# Fitting a nanobody to a phage head-tail adaptor

A phenylalanine lies on a strand of the bacteriophage head-tail adaptor from Bacteroides, with aliphatic and charged side chains nearby. This surface is the target of the nanobody examined here. All structures and changes in binding come from computer prediction, and none was measured at the bench.

Target sequence: MRAALLREFIIIYRYENIQSETGQITKEKKEIALLRAYRLKSTGQNKEVAKELFDSQSIVFQIRYFPDIQDSDIISYKDTEYKITFIDENIWDRTLKITVQKINK

Starting nanobody: QVQLVETGGGLVQPGGSLRLSCTASGFSSSYLLGTWYRQAPGKQRELVAVITLRSGLTNYTDSVRGRFTISRDNTKNMVYLQMNSLKPEDTAVYYCNVDYSSSWGQGTQVTVSS

Co-folded model of the target and the binder:
């Protein structure tokens, strides 16, 4: 994947349980990574299938291989949070395509 | 709304260094992302560097990696860009932003010329 295509940035967030000295457990949101990303556009060949897979709140990002990513991670893009719905690894070019959907609120 | 002020630009010879400063004013102490962009005449504005303001993770466009360093001072609501080994192709107006705001400052001119 050409570096010139990586014009976007995403932040990967992960919630982790933190136990206080009193034994209380709270969830803390941690920044895991700040990655360059390519926002993929739909092609005409896949337009009908893409419409069923993507509602108006879905995005596909292509990033370079990042092995620590987890399905439960939250993606922040342009001040909006998205949940990961699918991770598609391309072993041959060492990239990931991550499909994300906007978290409503 | 956020107000952004860029300073520190100037004229410098090739190989020189400059340090840009960005002051973000507004009533938020929780900005998450600091960014630097640049725009040369006749070209589109391009992203140069980004930093997560809480954790300090950084990333750069390839043309500046190893030469530029983005940093922050959260106590002063400032974001910095240290530019070393400057080249004529770094000549541009430099702009900062926080959290992808719709607000822009006037920018600061950097000119690298012998």
């Amino acid at each position: 994947m050409r570096a010139a295509l990586l014009r976007e940035f995403i932040i990967i967030y992960r919630y982790e349980n933190i136990q206080s000295e009193t034994g209380q457990i709270t969830k803390e949101k941690k920044e895991i990574a700040l990655l360059r990303a390519y926002r993929l556009k739909s092609t005409g060949q896949n337009k009908e299938v893409a419409k069923e897979l993507f509602d108006s709140q879905s995005i596909v990002f292509q990033i370079r291989y990042f092995p620590d990513i987890q399905d439960s991670d939250i993606i922040s893009y342009k001040d909006t949070e998205y949940k990961i719905t699918f991770i598609d690894e391309n072993i041959w070019d060492r990239t990931l395509k991550i499909t994300v959907q906007k978290i409503n609120k | 709304q956020v107000q952004l002020v860029e300073t520190g630009g100037g004229l410098v010879q090739p190989g020189g260094s400059l340090r840009l400063s960005c002051t973000a004013s507004g009533f938020s102490s929780s900005y998450l992302l600091g960014t630097w962009y640049r725009q040369a005449p006749g070209k589109q504005r391009e992203l140069v560097a980004v930093i997560t303001l809480r954790s300090g993770l950084t990333n750069y466009t390839d043309s500046v990696r190893g030469r530029f360093t983005i940093s922050r001072d959260n106590t002063k609501n400032m974001v910095y860009l240290q530019m070393n080994s400057l080249k004529p192709e770094d000549t541009a107006v430099y702009y900062c932003n926080v959290d992808y705001s719709s607000s822009w400052g006037q920018g600061t001119q950097v000119t690298v010329s012998s």

Residues are numbered sequentially along each chain, not by an antibody scheme. Each design is made from, and compared with, the best one so far, called the template.

## CDR1 and the neighboring CDR2 strand

What does L33Y/D99S do, given that the binder's L33 in CDR1 only grazes target I11, and its D99 in CDR3 only grazes target D79?

The pair is predicted to boost binding and becomes the template. Y33 rests against target F9 and I11, binder T35 also meets F9, and S99 stays marginal. The ring may cover hydrophobic surface while serine removes an acid near an acid, but this design cannot separate the two effects.

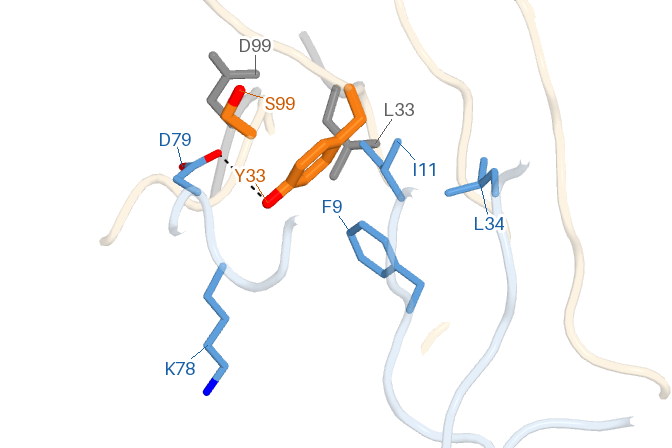
L33Y/D99S, with old side chains in gray, new ones in orange, and target F9, I11, L34, K78 and D79 in blue. These views use one predicted model apiece and draw its polar contacts as dashes; the text follows the consensus of the predictions, so the two can differ.

In CDR2, binder I51 has only faint contact with target L34. How does I51F fare?

It is expected to be a weaker binder. F51 gains no hold on L34, and despite new contacts elsewhere in CDR2, binder Y33 and T35 lose target F9. The ring probably disturbs how its neighbors are presented.

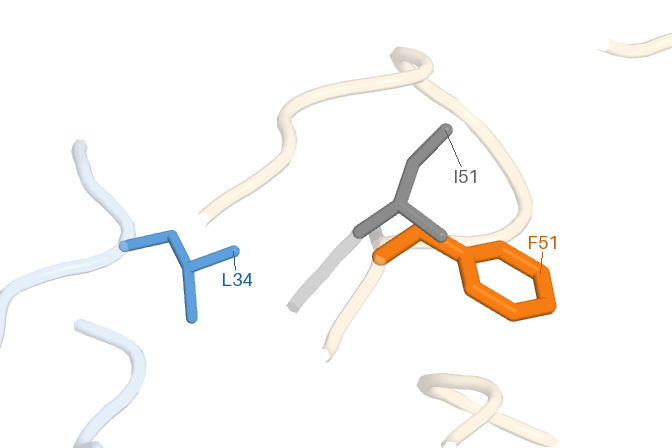
I51F beside target L34.

Binder Y33 lies against target F9 and I11. What follows from Y33I?

Predicted binding diminishes. I33 touches the same two residues, so the contacts offer no clear explanation, although a broad ring may cover them more fully.

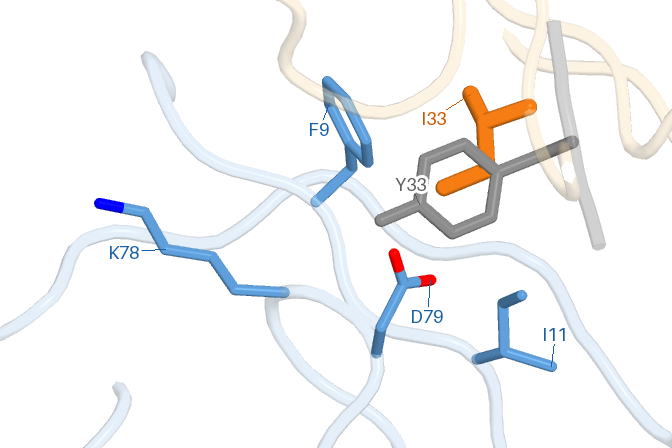
Y33I with target F9, I11, K78 and D79.

What about T52N, where the binder's CDR2 threonine nestles among target I11, E31 and L34 and hydrogen bonds to E31?

This mutation is predicted to diminish binding sharply, and the nanobody can no longer be placed reliably. Threonine offers both a hydroxyl for the acid and a methyl for the nonpolar neighbors, a combination that asparagine presumably cannot match.

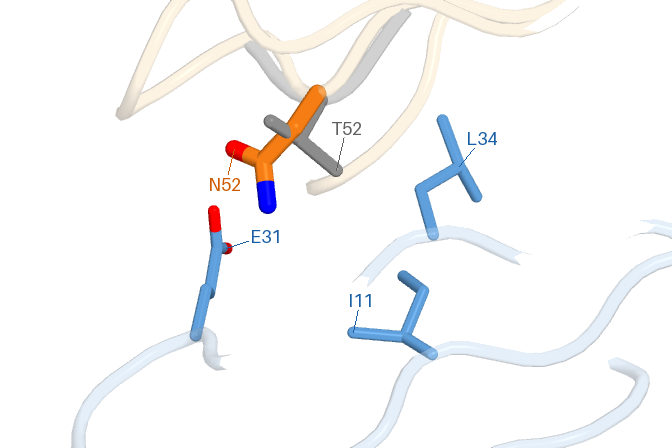
T52N laid onto the template's pose, near target I11, E31 and L34.

Binder L32 in CDR1 skims target Y13, S76 and D79, while binder Y33 covers target F9 and I11. What happens with L32K/Y33I?

Predicted binding is essentially unchanged, and the template stays. K32 remains at the fringe, I33 keeps both partners, and binder N59 loses its packing against target L34. Since Y33I alone is unfavorable, lysine may compensate here, though no new contact shows how.

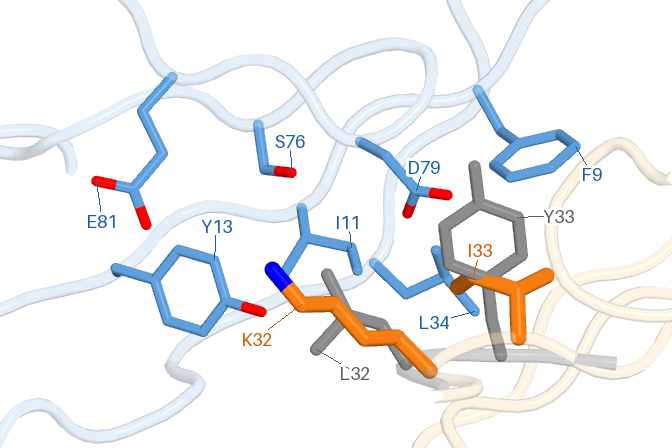
L32K/Y33I among target residues including F9, I11, Y13 and D79.

## Around the target's L34

Binder L57 in CDR2 leans on target E31 and A33. What is the effect of L57A?

A much weaker binder is expected, with no dependable model of the complex. Alanine is probably too short to cover this stretch of target strand.

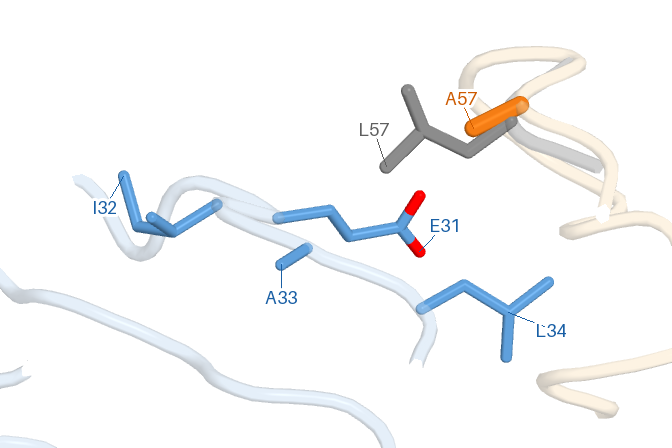
L57A superimposed on the template's pose, with target E31, I32, A33 and L34.

How does V50Y turn out, when this CDR2 valine of the binder touches both target F9 and L34?

It is predicted to diminish binding greatly, and the binding orientation becomes uncertain. Valine appears to fill a tight hydrophobic space with little room for a tyrosine ring.

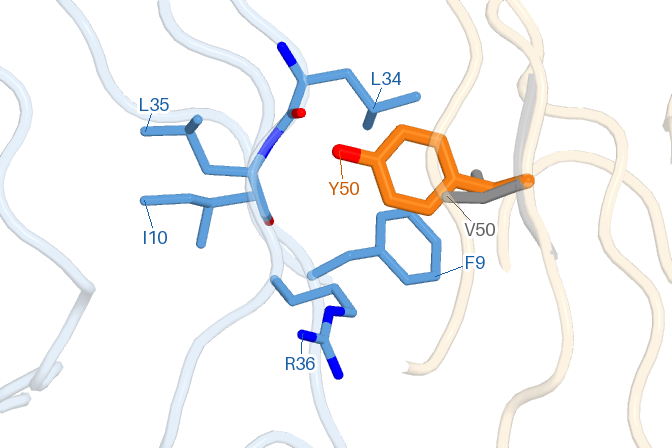
V50Y placed on the template's pose, facing target F9, I10, L34, L35 and R36.

Binder N59 in CDR2 contacts target L34 and R36 and hydrogen bonds to the L34 backbone. What does N59Y bring?

Predicted binding falls steeply. Y59 touches both residues and trades the backbone bond for one to R36. In the binder's framework, Y60 loses its backbone bond to target R36, and D62 loses target A3 and a salt bridge with target R64. The long ring may push this edge out of position.

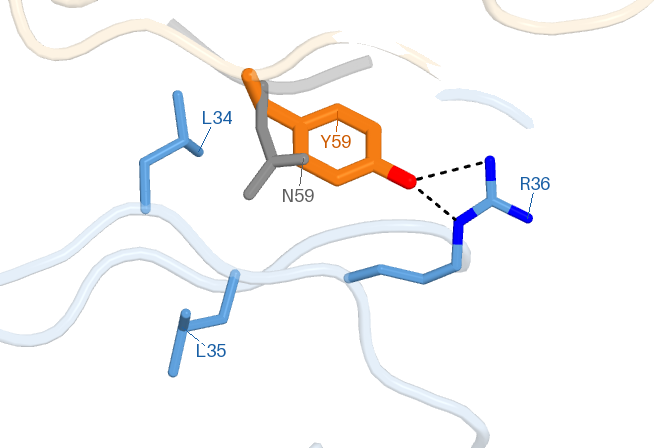
N59Y next to target L34, L35 and R36.

## The CDR1 edge and the end of CDR2

With binder L32 making only light contact with target Y13, S76 and D79, what comes of L32Y?

This design is expected to bind more weakly. Y32 merely brushes D79, although binder Y33 now reaches that residue. The added ring seems to find no surface of its own, but the cause of the loss is unclear.

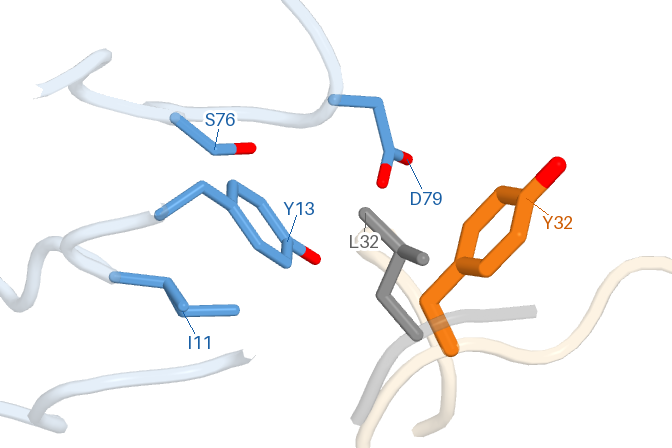
L32Y with target I11, Y13, S76 and D79.

And N59I, replacing the binder asparagine that lies on target L34 and R36 and bonds to the L34 backbone?

It is predicted to boost binding and joins the template. I59 gives up the hydrogen bond but keeps both neighbors and adds target F9. Binder L57 also reaches L34, and the backbone of binder S55 bonds to target E31. A compact hydrophobic side chain likely suits this spot better than polar asparagine or bulky tyrosine.

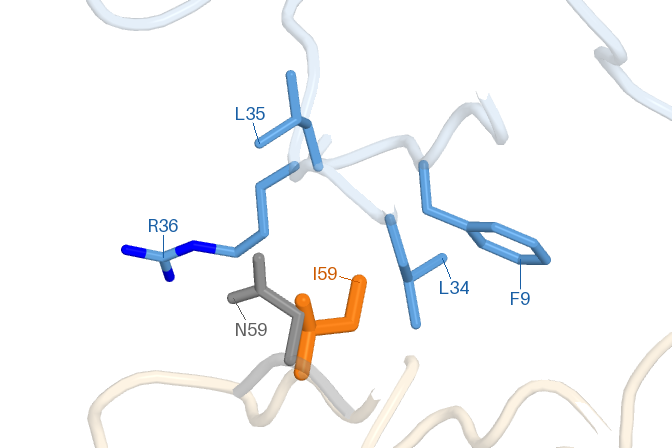
N59I alongside target F9, L34, L35 and R36.

## The CDR2 tip

Binder S55 sits against target E31, hydrogen bonding through both side chain and backbone. What does S55K do?

Binding is predicted to diminish despite the complementary charge. K55 keeps the bond from its own backbone and bonds to the backbone of E31, but forms no salt bridge. Serine's short hydroxyl is probably better placed for the carboxylate.

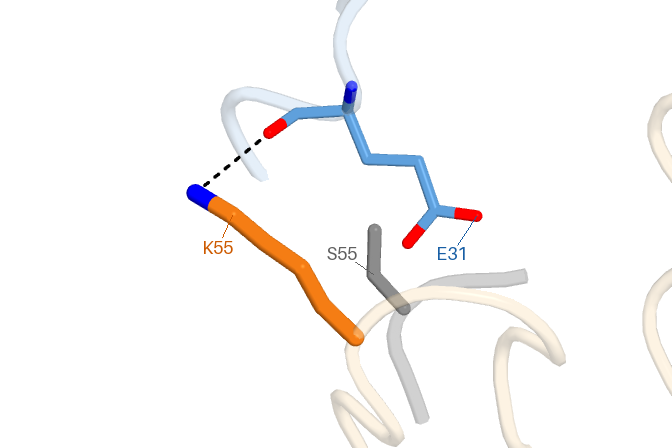
S55K beside target E31.

Binder T35 in CDR1 touches target F9, and binder S55 bonds to target E31. How does T35I/S55D compare?

It is expected to be a far weaker binder, and no trustworthy pose emerges. Aspartate may repel E31, and isoleucine may crowd F9. Either or both could be responsible.

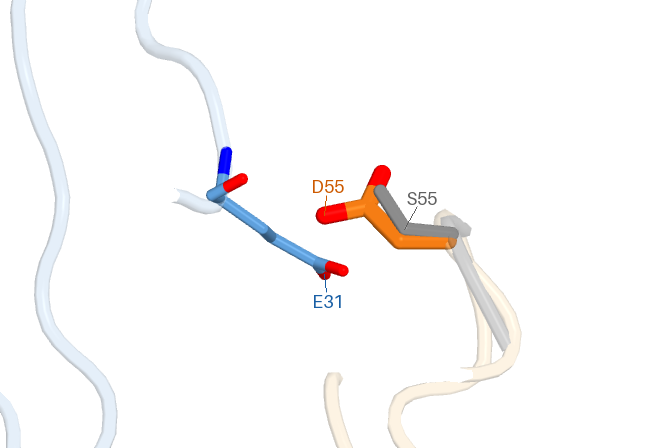
The S55D mutation laid onto the template's pose, near target E31.

What happens with L53F, at a binder position that has no consistent target partner?

The mutation is predicted to boost binding and is carried forward. F53 itself only grazes target E31, but binder R54 gains a salt bridge with target E28. Binder D62 meets target A3 and bonds to the A4 backbone, while binder Y100 leaves target K78. The benefit may be indirect, through a shift in how the loop sits.

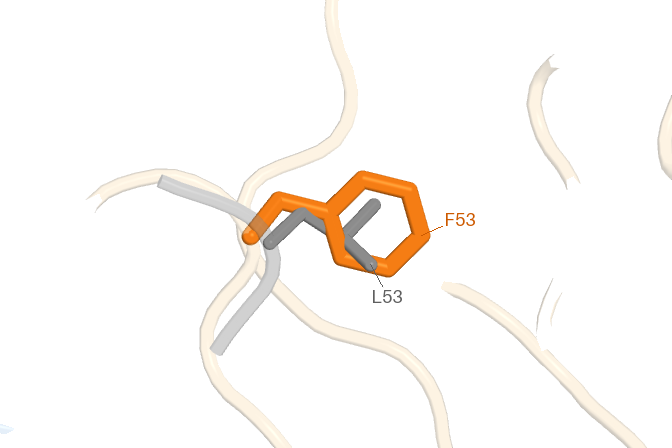
L53F, with no target residue close enough to be drawn.

## The CDR1 and CDR2 loops

In this template, binder L32 lightly touches target Y13 and E31. What does L32K do alone?

A weaker binder is expected. K32 forms a salt bridge with target D79 but also approaches the positive target K29, and binder L47, I59 and T61 lose contacts with target L6. Repulsion and a shifted pose may outweigh the bridge. Given the neutral result of L32K/Y33I, lysine's effect seems to depend on its surroundings.

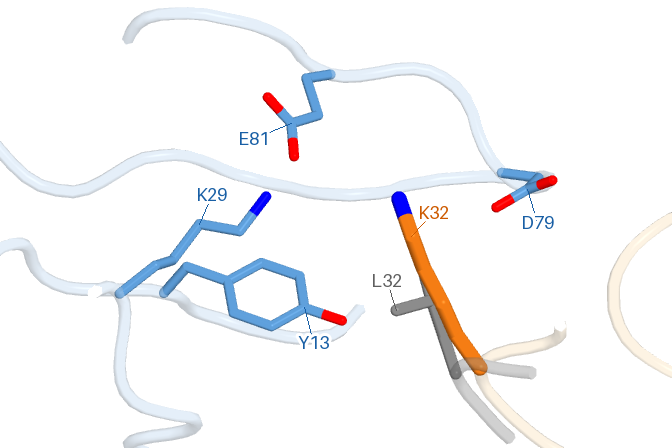
L32K among target Y13, K29, D79 and E81.

Binder G56 in CDR2 is just within reach of target E31. What results from G56L?

Predicted binding diminishes markedly. L56 finds no stable partner, binder Y33 loses its packing against target D79, and binder L47 and I59 leave target L6. Glycine may permit a backbone turn that leucine strains.

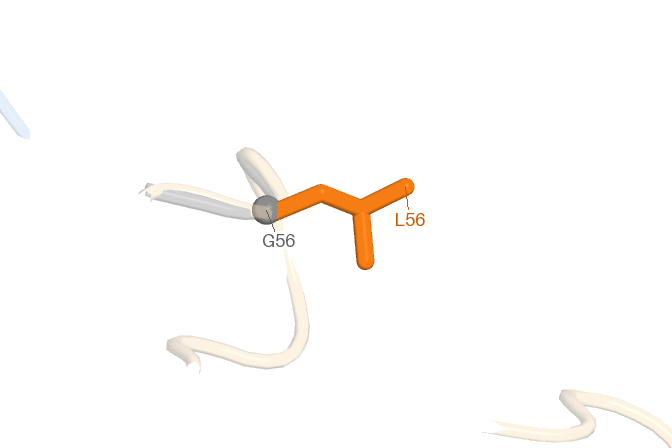
G56L, with no target residue near enough to show.

Binder Y33 now touches target F9, I11 and D79 and hydrogen bonds to D79. What does Y33L, a return to the starting residue, do?

It is predicted to diminish binding severely. L33 keeps only F9, and although binder Y100 moves onto F9, the bridge from binder R54 to target E28 disappears. Together with Y33I, this suggests that tyrosine's reach and hydroxyl supply something aliphatic side chains lack.

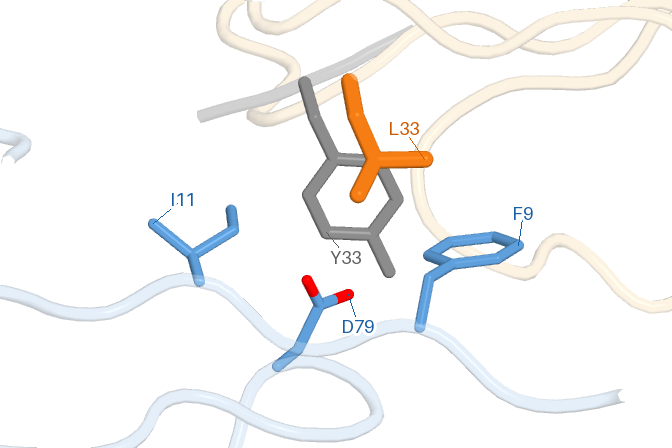
Y33L with target F9, I11 and D79.

## The whole interface

The best design overall carries L33Y/L53F/N59I/D99S. Its interface is modelled with confidence, and it is expected to be a far stronger binder than the starting nanobody.

Its sequence: QVQLVETGGGLVQPGGSLRLSCTASGFSSSYLYGTWYRQAPGKQRELVAVITFRSGLTIYTDSVRGRFTISRDNTKNMVYLQMNSLKPEDTAVYYCNVSYSSSWGQGTQVTVSS

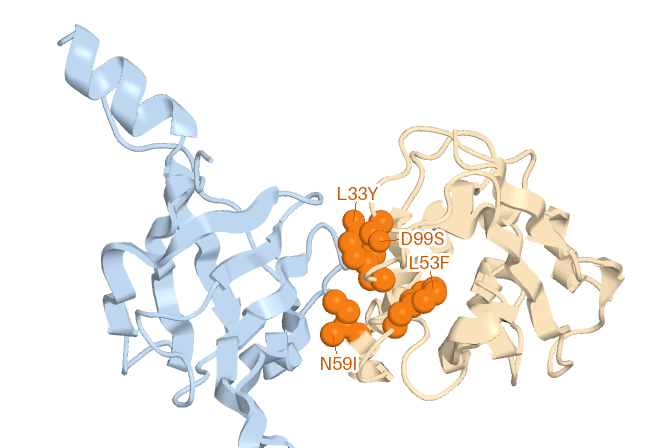
The final complex, with the target in pale blue, the binder in pale orange and the mutated side chains as orange spheres.

The predictions favor close hydrophobic cover of target F9, I11 and L34. On the binder, that means tyrosine at 33, which also bonds to target D79, a small valine at 50, leucine at 57 and isoleucine at 59. Target E31 appears best served by short hydroxyl side chains at binder 52 and 55, in a loop with phenylalanine at 53 and glycine at 56.

Around this core, binder R54 pairs with target E28, and the framework meets target A3, A4, L6 and R36, though these binder positions are never mutated. Binder S99 is never tested alone.

The predictions disfavor aromatic rings at binder 32, 50, 51 and 59, aliphatic replacements at 33, asparagine at 52, lysine at 55, leucine at 56 and a shortened side chain at 57. They also argue against adding a charge merely because an opposite one lies nearby.